# Side-chain swaps in a minibinder against a Dendrobium protein

Our target is the Replication factor A C-terminal domain-containing protein from Dendrobium.

Target sequence: MADLFKIITSELLTGEMKYYATKVIIKGLQQEESIWYSSCNICKSKVTINEDVVHCAKCSKENIDYSLRYVLKLYVEDDTSNAIFTLSDSEAESIISVPVSELENIKVTSIEEYIKIVKNSCDKEMTFIIKAKDKICGNRTFRSLTVQSIKKDSHEINHGI

Starting minibinder sequence: NFLVDRYVDEMLRAVDQEDFNALIEAARELVRLLENGGRLSQRHKRLVRRVIDRFVDYLRRNGPFPEEDEDAIFDYLKKIYKYVQ

Here is the predicted structure of the unmutated complex.
């Protein structure tokens, strides 16, 4: 189990990826208003939709099929530091507890219920498997912290006294 | 080169307007031009550095960004940056 200070400050070589198991408290989503996007069914890049024309820039194709896909960032902390973790797909759905298409319908129908659902993850303690990778361009380095999996807690033993 | 000038300016416009599909398209074309003998002026080099700074700043400040798009943009910018040195 690694703490956030180690995950944030450990050196990574160019192209290197390291995996960490870490226990953190979720403090909230970095942004609650836009946690999904229209994703190209071929390459998962964000498509643009102008009237009836769907374009995928990465594939260089028009009239592509697309689906909604979660992408969200969690503010997390432990006793050593704080960080931002990125989640997509089943890991994001596990945190939100609602399929993305259903959450979209809820947002249109009731903004109050939407807010309740997206805030439900706050103050929960979770154990994540994190992939850390440095993306370097010029003098800029961006450390990407991506959730690879969420560890289920050990079977909880009731305080059965 | 007129096309190099066009695509560098388009990259800056795209990152400023948060139009990341346009950024991907312009960066791809600029990479193609540079790999086929195109060159960057000193102005172009400054603008490419600005594009890189603004994209990284966007990732730090703003919410979720698809990993596939993030990786594509970094890959193109890294290739372009070889010509900025």
């Amino acid at each position: 189990m690694a703490d956030l200070f180690k995950i944030i400050t450990s050196e990574l070589l160019t192209g290197e990826m390291k995996y960490y198991a870490t226990k953190v408290i979720i403090k909230g989503l970095q942004q609650e208003e836009s946690i999904w996007y229209s994703s190209c069914n071929i390459c998962k890049s964000k498509v643009t939709i102008n009237e009836d024309v769907v374009h995928c820039a990465k594939c260089s194709k028009e009239n592509i099929d697309y689906s909604l896909r979660y992408v969200l960032k969690l503010y997390v902390e432990d006793d050593t530091s704080n960080a931002i973790f990125t989640l997509s797909d089943s890991e994001a759905e596990s945190i939100i507890s609602v399929p993305v298409s259903e959450l979209e319908n809820i947002k249109v129908t009731s903004i109050e219920e939407y807010i309740k659902i997206v805030k439900n993850s706050c103050d929960k303690e979770m154990t994540f498997i994190i992939k850390a990778k440095d993306k370097i361009c010029g003098n800029r380095t961006f450390r990407s912290l991506t959730v690879q999996s969420i560890k289920k807690d050990s079977h909880e033993i009731n305080h059965g006294i | 080169n007129f096309l190099v000038d066009r695509y560098v300016d388009e990259m800056l416009r795209a990152v400023d307007q948060e139009d990341f599909n346009a950024l991907i398209e312009a960066a791809r074309e600029l990479v193609r031009l540079l790999e086929n003998g195109g060159r960057l002026s000193q102005r172009h080099k400054r603008l490419v550095r600005r594009v890189i700074d603004r994209f990284v700043d966007y990732l730090r400040r703003n919410g979720p960004f698809p990993e596939e798009d993030e990786d594509a943009i970094f890959d193109y910018l890294k290739k372009i940056y070889k010509y900025v040195q």

Every structure here is computed, and every verdict rests on a prediction of the interface, with no affinity measured.

## G63A + E68N

We begin with G63A + E68N, which is about as good a predicted binder as the starting design, our baseline. On the binder's helix 4, Glu68 forms a salt bridge with target Arg69. Asparagine gives that up, but stays against target Lys44 and hydrogen-bonds to the backbone of Cys43, perhaps an even trade. In the binder's preceding loop, Ala63 only grazes the target, as glycine does. We keep the baseline.

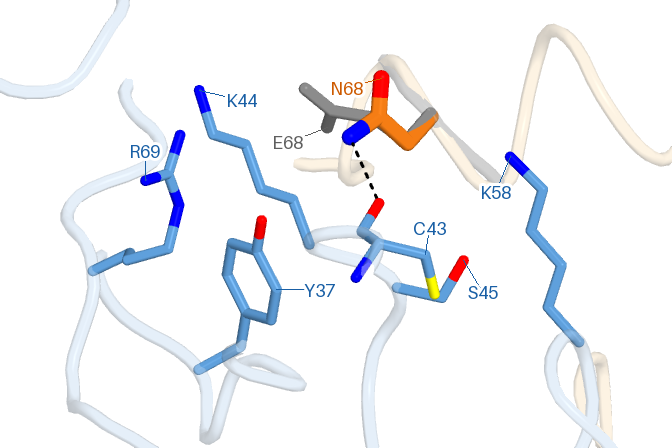
E68N beside target Cys43, Lys44 and Arg69, with the old side chain in gray, the new one in orange and target residues in blue. Throughout, dashed lines are the polar contacts of just the one model drawn; the text counts only contacts that most of the models share.

## R60P + L77P

R60P + L77P is a far poorer predicted binder. Locally, little looks amiss: Pro60 on helix 3 still meets target Phe142, and Pro77 on helix 4 rests against target Cys137. Farther off, however, binder Asn21 and Ile24 lose their packing against target Ala57. Proline lacks the backbone hydrogen that a helix uses for bonding, so distorted helices are a plausible cause, though we cannot say which swap matters more.

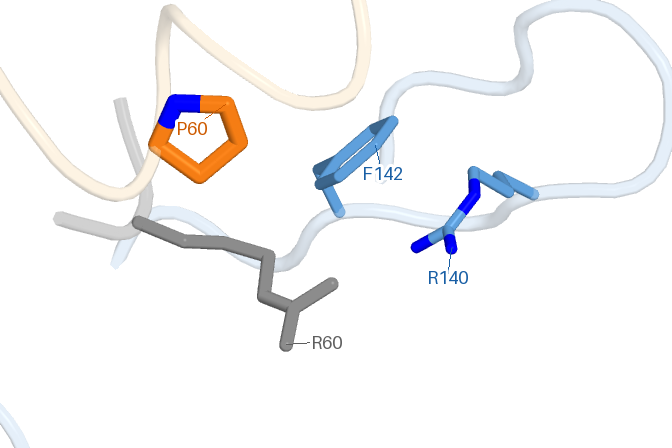
R60P with target Arg140 and Phe142.

## I24M + E70K

With I24M + E70K, predicted binding is essentially unchanged. On helix 2, Met24 keeps isoleucine's contact with target Ala57 and reaches Lys58 too. On helix 4, reversing the charge of Glu70 removes its salt bridge to target Lys135, and the new lysine lies against target Phe142. Either that bridge is dispensable here or the added packing offsets it. Neither swap is kept.

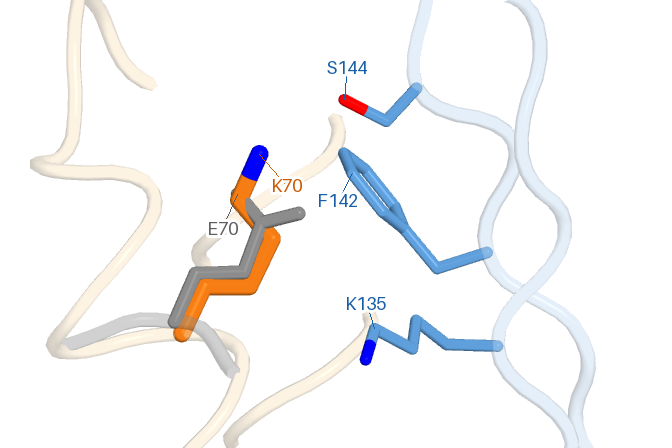
E70K among target Lys135, Phe142 and Ser144.

## D69Q + K78N

D69Q + K78N is a better predicted binder. Both swaps lie on helix 4. Where Lys78 simply leans on target Cys137, asparagine hydrogen-bonds to the backbone of target Ile136 and Gly138; a short amide is well suited to exposed peptide groups. Binder Gln69, meanwhile, gives up aspartate's hydrogen bonds to target Ser45 and Lys46. It is tempting to credit the asparagine, but the swaps arrive together, and contacts shift elsewhere too, with binder Asn21 now bonding to target Thr48. Both swaps enter the baseline.

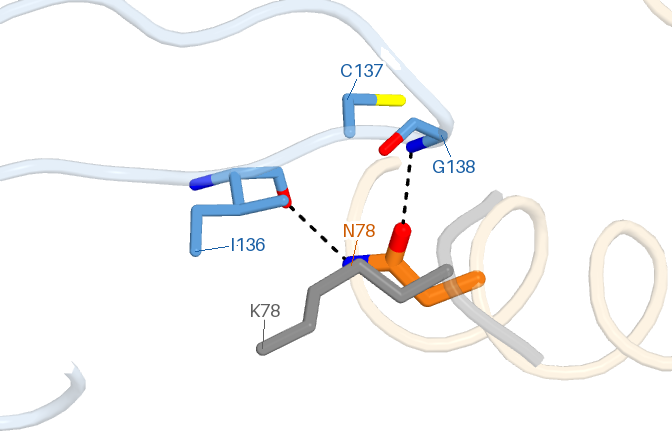
K78N alongside target Ile136, Cys137 and Gly138.

## E25M + Q69E

E25M + Q69E gives us a poorer predicted binder. On helix 2, Glu25 hydrogen-bonds to target His55. Methionine preserves the packing against target Ala57 but loses this bond, and nearby binder Asn21 loses its bonds to target Lys46 and Thr48. Binder position 69 hardly engages the target as either glutamine or glutamate, so the visible damage is mainly to the polar contacts of helix 2.

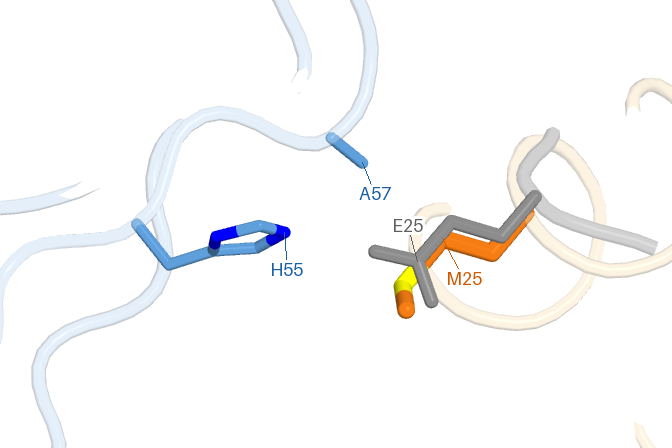
E25M facing target His55 and Ala57.

## I52T + F74D

Now take I52T + F74D, a far poorer predicted binder. In the baseline, Ile52 on helix 3 and Phe74 on helix 4 both cover target Cys137, and the ring also touches target Lys135 and Phe142. This design cannot be placed reliably on the target, so we have no new contacts to read. A reasonable inference is that a hydroxyl and a charge spoil a hydrophobic patch, and possibly the binder's own fold.

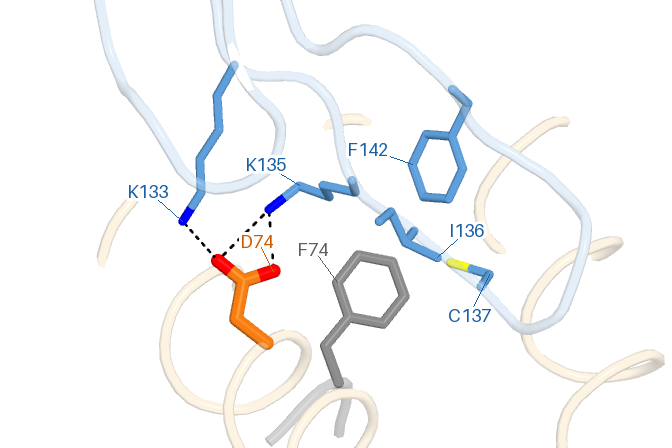
The site of F74D, with target Lys135, Ile136, Cys137 and Phe142.

## P64Y + P66W

The loop swaps P64Y + P66W make a poorer predicted binder. Binder Pro64 sits against target Gln31, Val71 and Leu72, whereas tyrosine lies elsewhere, by target Lys135 and Phe142. At binder position 66, tryptophan trades target Tyr37 for Lys46. The rings find plenty to touch, but binder Glu67 and Glu70 lose their salt bridges to target Lys135. Added bulk seems to rearrange the interface at a net cost.

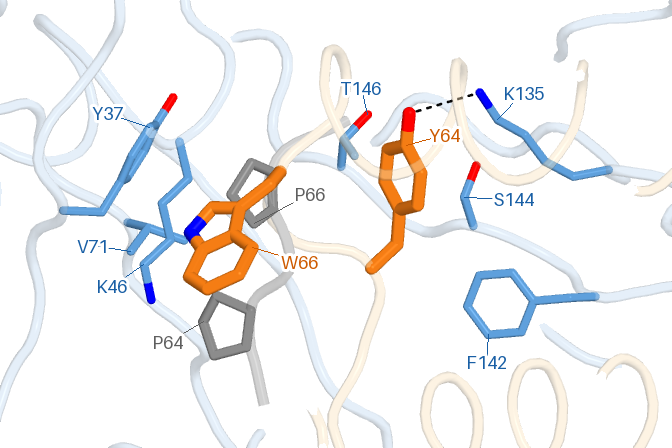
P64Y + P66W near target Tyr37, Lys46, Lys135 and Phe142, with the old binder overlaid on the new pose.

## I52H + P64H

I52H + P64H is also a poorer predicted binder than the baseline. On helix 3, His52 still meets target Cys137, though with a more polar side chain than isoleucine. In the loop, His64 abandons proline's packing and merely brushes target Lys73. Binder Phe74 also parts from target Phe142. We may again be seeing a loop that accommodates large rings badly, but either histidine could contribute.

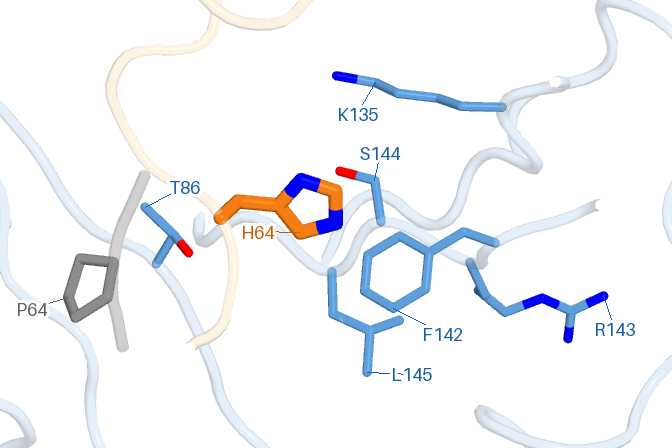
P64H with target Thr86, Lys135, Phe142 and Ser144, the old binder superimposed on the new pose.

## E68K + Q69E

E68K + Q69E yields a much poorer predicted binder. Binder Lys68 loses glutamate's salt bridge to target Arg69 and its packing against target Lys44 and Ser45, making a backbone hydrogen bond to target Lys58 instead. Binder Glu69 gains a bond to the backbone of target Lys46. Since the earlier Asn68 design tolerates losing the bridge, the likelier trouble is lost packing, or a positive charge among so many basic target residues.

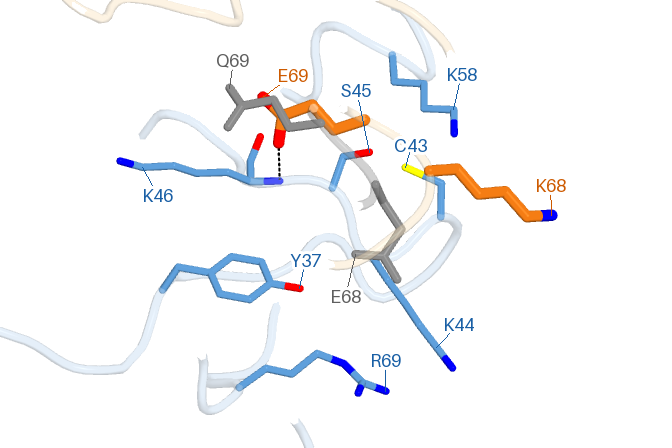
E68K + Q69E amid target Lys44, Ser45, Lys46, Lys58 and Arg69.

## F65L + E68P

With F65L + E68P we get a better predicted binder. Binder Pro68 forgoes the bridge to target Arg69 but stays nestled against target Lys44 and Ser45. It sits in the first turn of helix 4, where proline is generally comfortable and may steady the backbone. In the loop, Phe65 makes only glancing contact and leucine makes nothing lasting. Elsewhere, binder Tyr58 and Arg61 gain hydrogen bonds to target Gln31 and Gln30, respectively, so the benefit may be indirect. We carry both swaps forward.

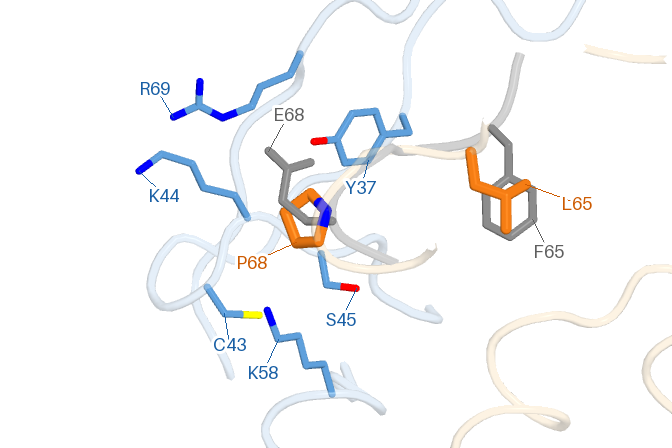
F65L + E68P with target Tyr37, Lys44, Ser45 and Arg69.

## E70Y + D71S

E70Y + D71S is a far poorer predicted binder. Glu70 and Asp71 on helix 4 each pair with target Lys135. Tyrosine lies against that lysine and target Phe142 but offers no charge, and serine scarcely reaches. Helix 2 also loses contacts with target Thr48, His55 and Ala57. Recall that the Lys70 design holds level with Asp71 intact, which suggests that the aspartate, or enough negative charge in this area, is what matters.

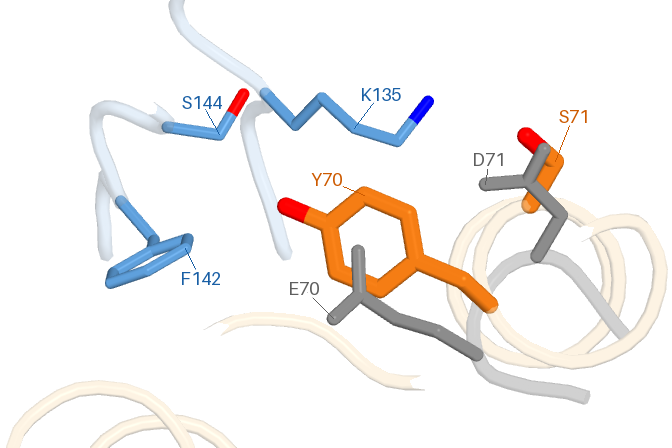
E70Y + D71S next to target Lys135, Phe142 and Ser144.

## N21F + R60M

For N21F + R60M, the result is a much poorer predicted binder. On helix 2, Asn21 hydrogen-bonds to target Thr48 and the Lys46 backbone. Phenylalanine spreads over target Thr48, His55, Cys56 and Ala57, but cannot supply those bonds. On helix 3, Met60 stays against target Phe142 while losing arginine's bond to the backbone of target Thr141. Extra nonpolar contact apparently fails to replace the polar pairing of Asn21, although that swap is not isolated.

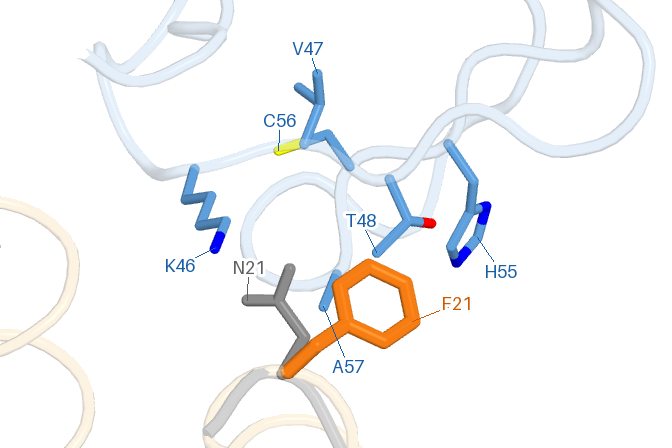
N21F against target Lys46, Thr48, His55 and Ala57.

## I24L + E70R

I24L + E70R comes out as a poorer predicted binder. Binder Leu24 adds target Lys58 to its Ala57 contact, much as methionine does. Binder Arg70 replaces a salt bridge with a positive charge close to target Lys135, and binder Asn62 and Pro64 lose backbone bonds to target Lys73. Repulsion may contribute, but lysine at position 70 is tolerated in an earlier baseline, so any penalty probably depends on where the charge lands.

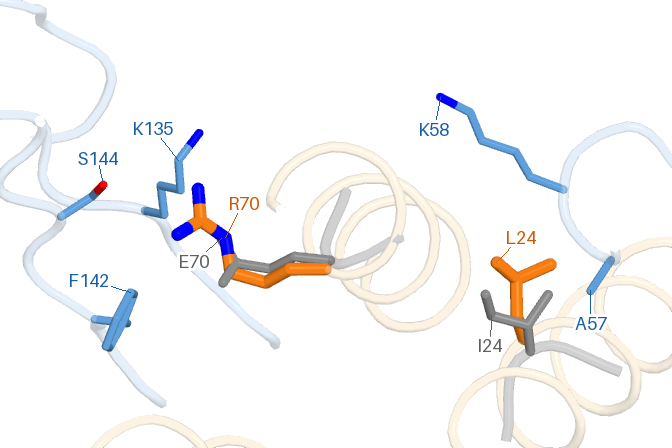
I24L + E70R with target Ala57, Lys58, Lys135 and Phe142.

## R60N + P64G

R60N + P64G makes a better predicted binder. Both new residues actually touch the target less. Binder Asn60 surrenders arginine's contacts with target Thr141 and Phe142, but removes a positive charge beside target Arg140. Binder Gly64 loses proline's packing and its backbone bond to target Lys73, while its neighbor Gly63 now bonds to that lysine.

Charge relief and a more pliable loop could both help. Still, the Pro60 and Met60 designs also remove that charge and fare badly with their partner swaps, so relief alone guarantees nothing. Both swaps join the baseline.

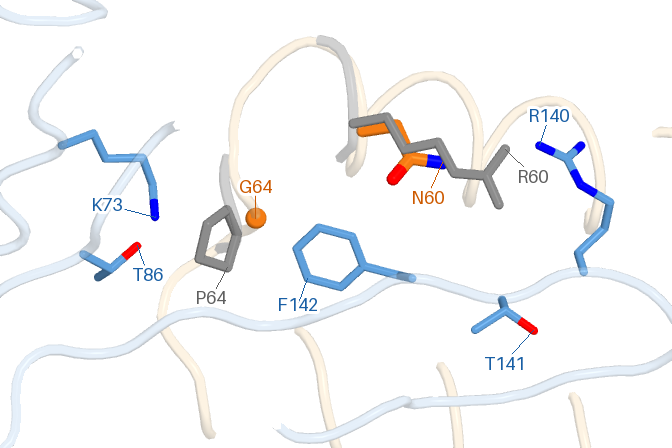
R60N + P64G near target Lys73, Thr86, Arg140, Thr141 and Phe142.

## E70D + N78M

E70D + N78M is neither a better nor a poorer predicted binder. On helix 4, the shorter Asp70 maintains the salt bridge to target Lys135, though it no longer reaches Phe142. Binder Met78 keeps contact with target Cys137 and drops the hydrogen bond to the Ile136 backbone. That bond therefore looks dispensable here, perhaps because binder Asn60 picks up a bond to target Thr141. The baseline stands.

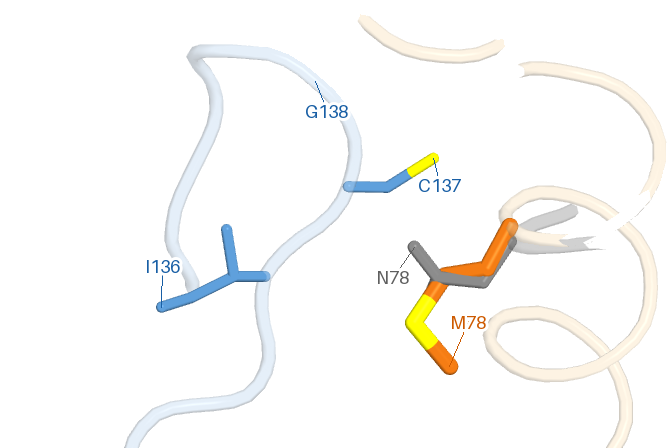
N78M beside target Ile136, Cys137 and Gly138.

## I52D + L65W

From I52D + L65W comes a poorer predicted binder. In the loop, Trp65 reaches target Val71, whereas leucine only skims Lys73, but binder Asn62 and Gly63 lose their respective hydrogen bonds to target Gln30 and Thr86. On helix 3, Asp52 remains by target Cys137 without isoleucine's packing against Arg140. Putting a carboxylate in a nonpolar contact may be costly, and so may disturbing the loop.

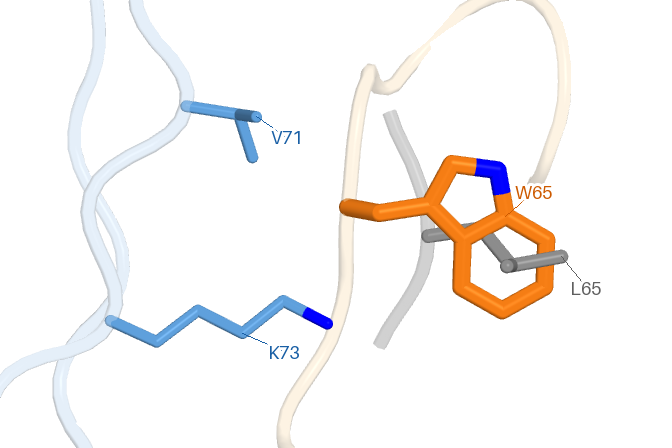
L65W with target Val71 and Lys73.

## Q69L + D71Y

Q69L + D71Y is a far poorer predicted binder. Neither new residue on helix 4 holds a stable contact, so Gln69's backbone bond to target Ser45 and Asp71's salt bridge to target Lys135 disappear. Binder Asn21 also comes away from target Lys46, Thr48 and Ala57, suggesting a wider shift. This fits an important role for Asp71, although it is never swapped alone.

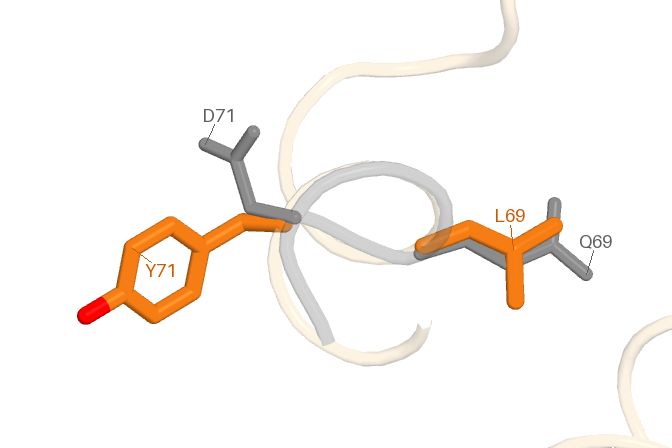
Q69L + D71Y, with the old binder overlaid on the new pose and no target residue near enough to draw.

## What this target wants

The best design overall carries R60N + P64G + F65L + E68P + D69Q + K78N. It is a far better predicted binder than the start, and its interface is modelled with confidence.

Its sequence: NFLVDRYVDEMLRAVDQEDFNALIEAARELVRLLENGGRLSQRHKRLVRRVIDRFVDYLNRNGGLPEPQEDAIFDYLNKIYKYVQ

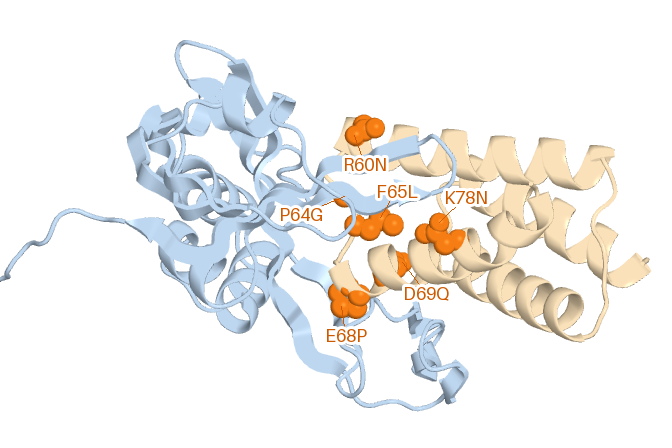
The whole final complex, with the target in pale blue, the binder in pale orange and side chains that differ from the start as orange spheres.

Because the swaps come in pairs, our lessons about single positions are inferences. On binder helix 2, the predictions favor hydrogen-bonding side chains: Asn21 for target Lys46 and Thr48, and Glu25 for target His55. Over target Cys137 they favor hydrophobic ones, the binder's Ile52 and Phe74. Binder acids meet the target's basic residues, with Asp53 and Asp57, never varied, at Arg140, and Glu67, Glu70 and Asp71 at Lys135. Of that last group, Asp71 looks harder to spare than Glu70.

Around the binder's loop, the predictions favor modest side chains, with asparagine at 60, glycine at 64 and leucine at 65, followed by proline at 68 and glutamine at 69 as helix 4 begins. Position 78 accepts asparagine or methionine. They disfavor prolines later in the helices, added bulk in the loop, polar groups at 52 and 74, lysine at 68, and trading the polar side chains at 21, 25 or 71 for bigger, greasier ones.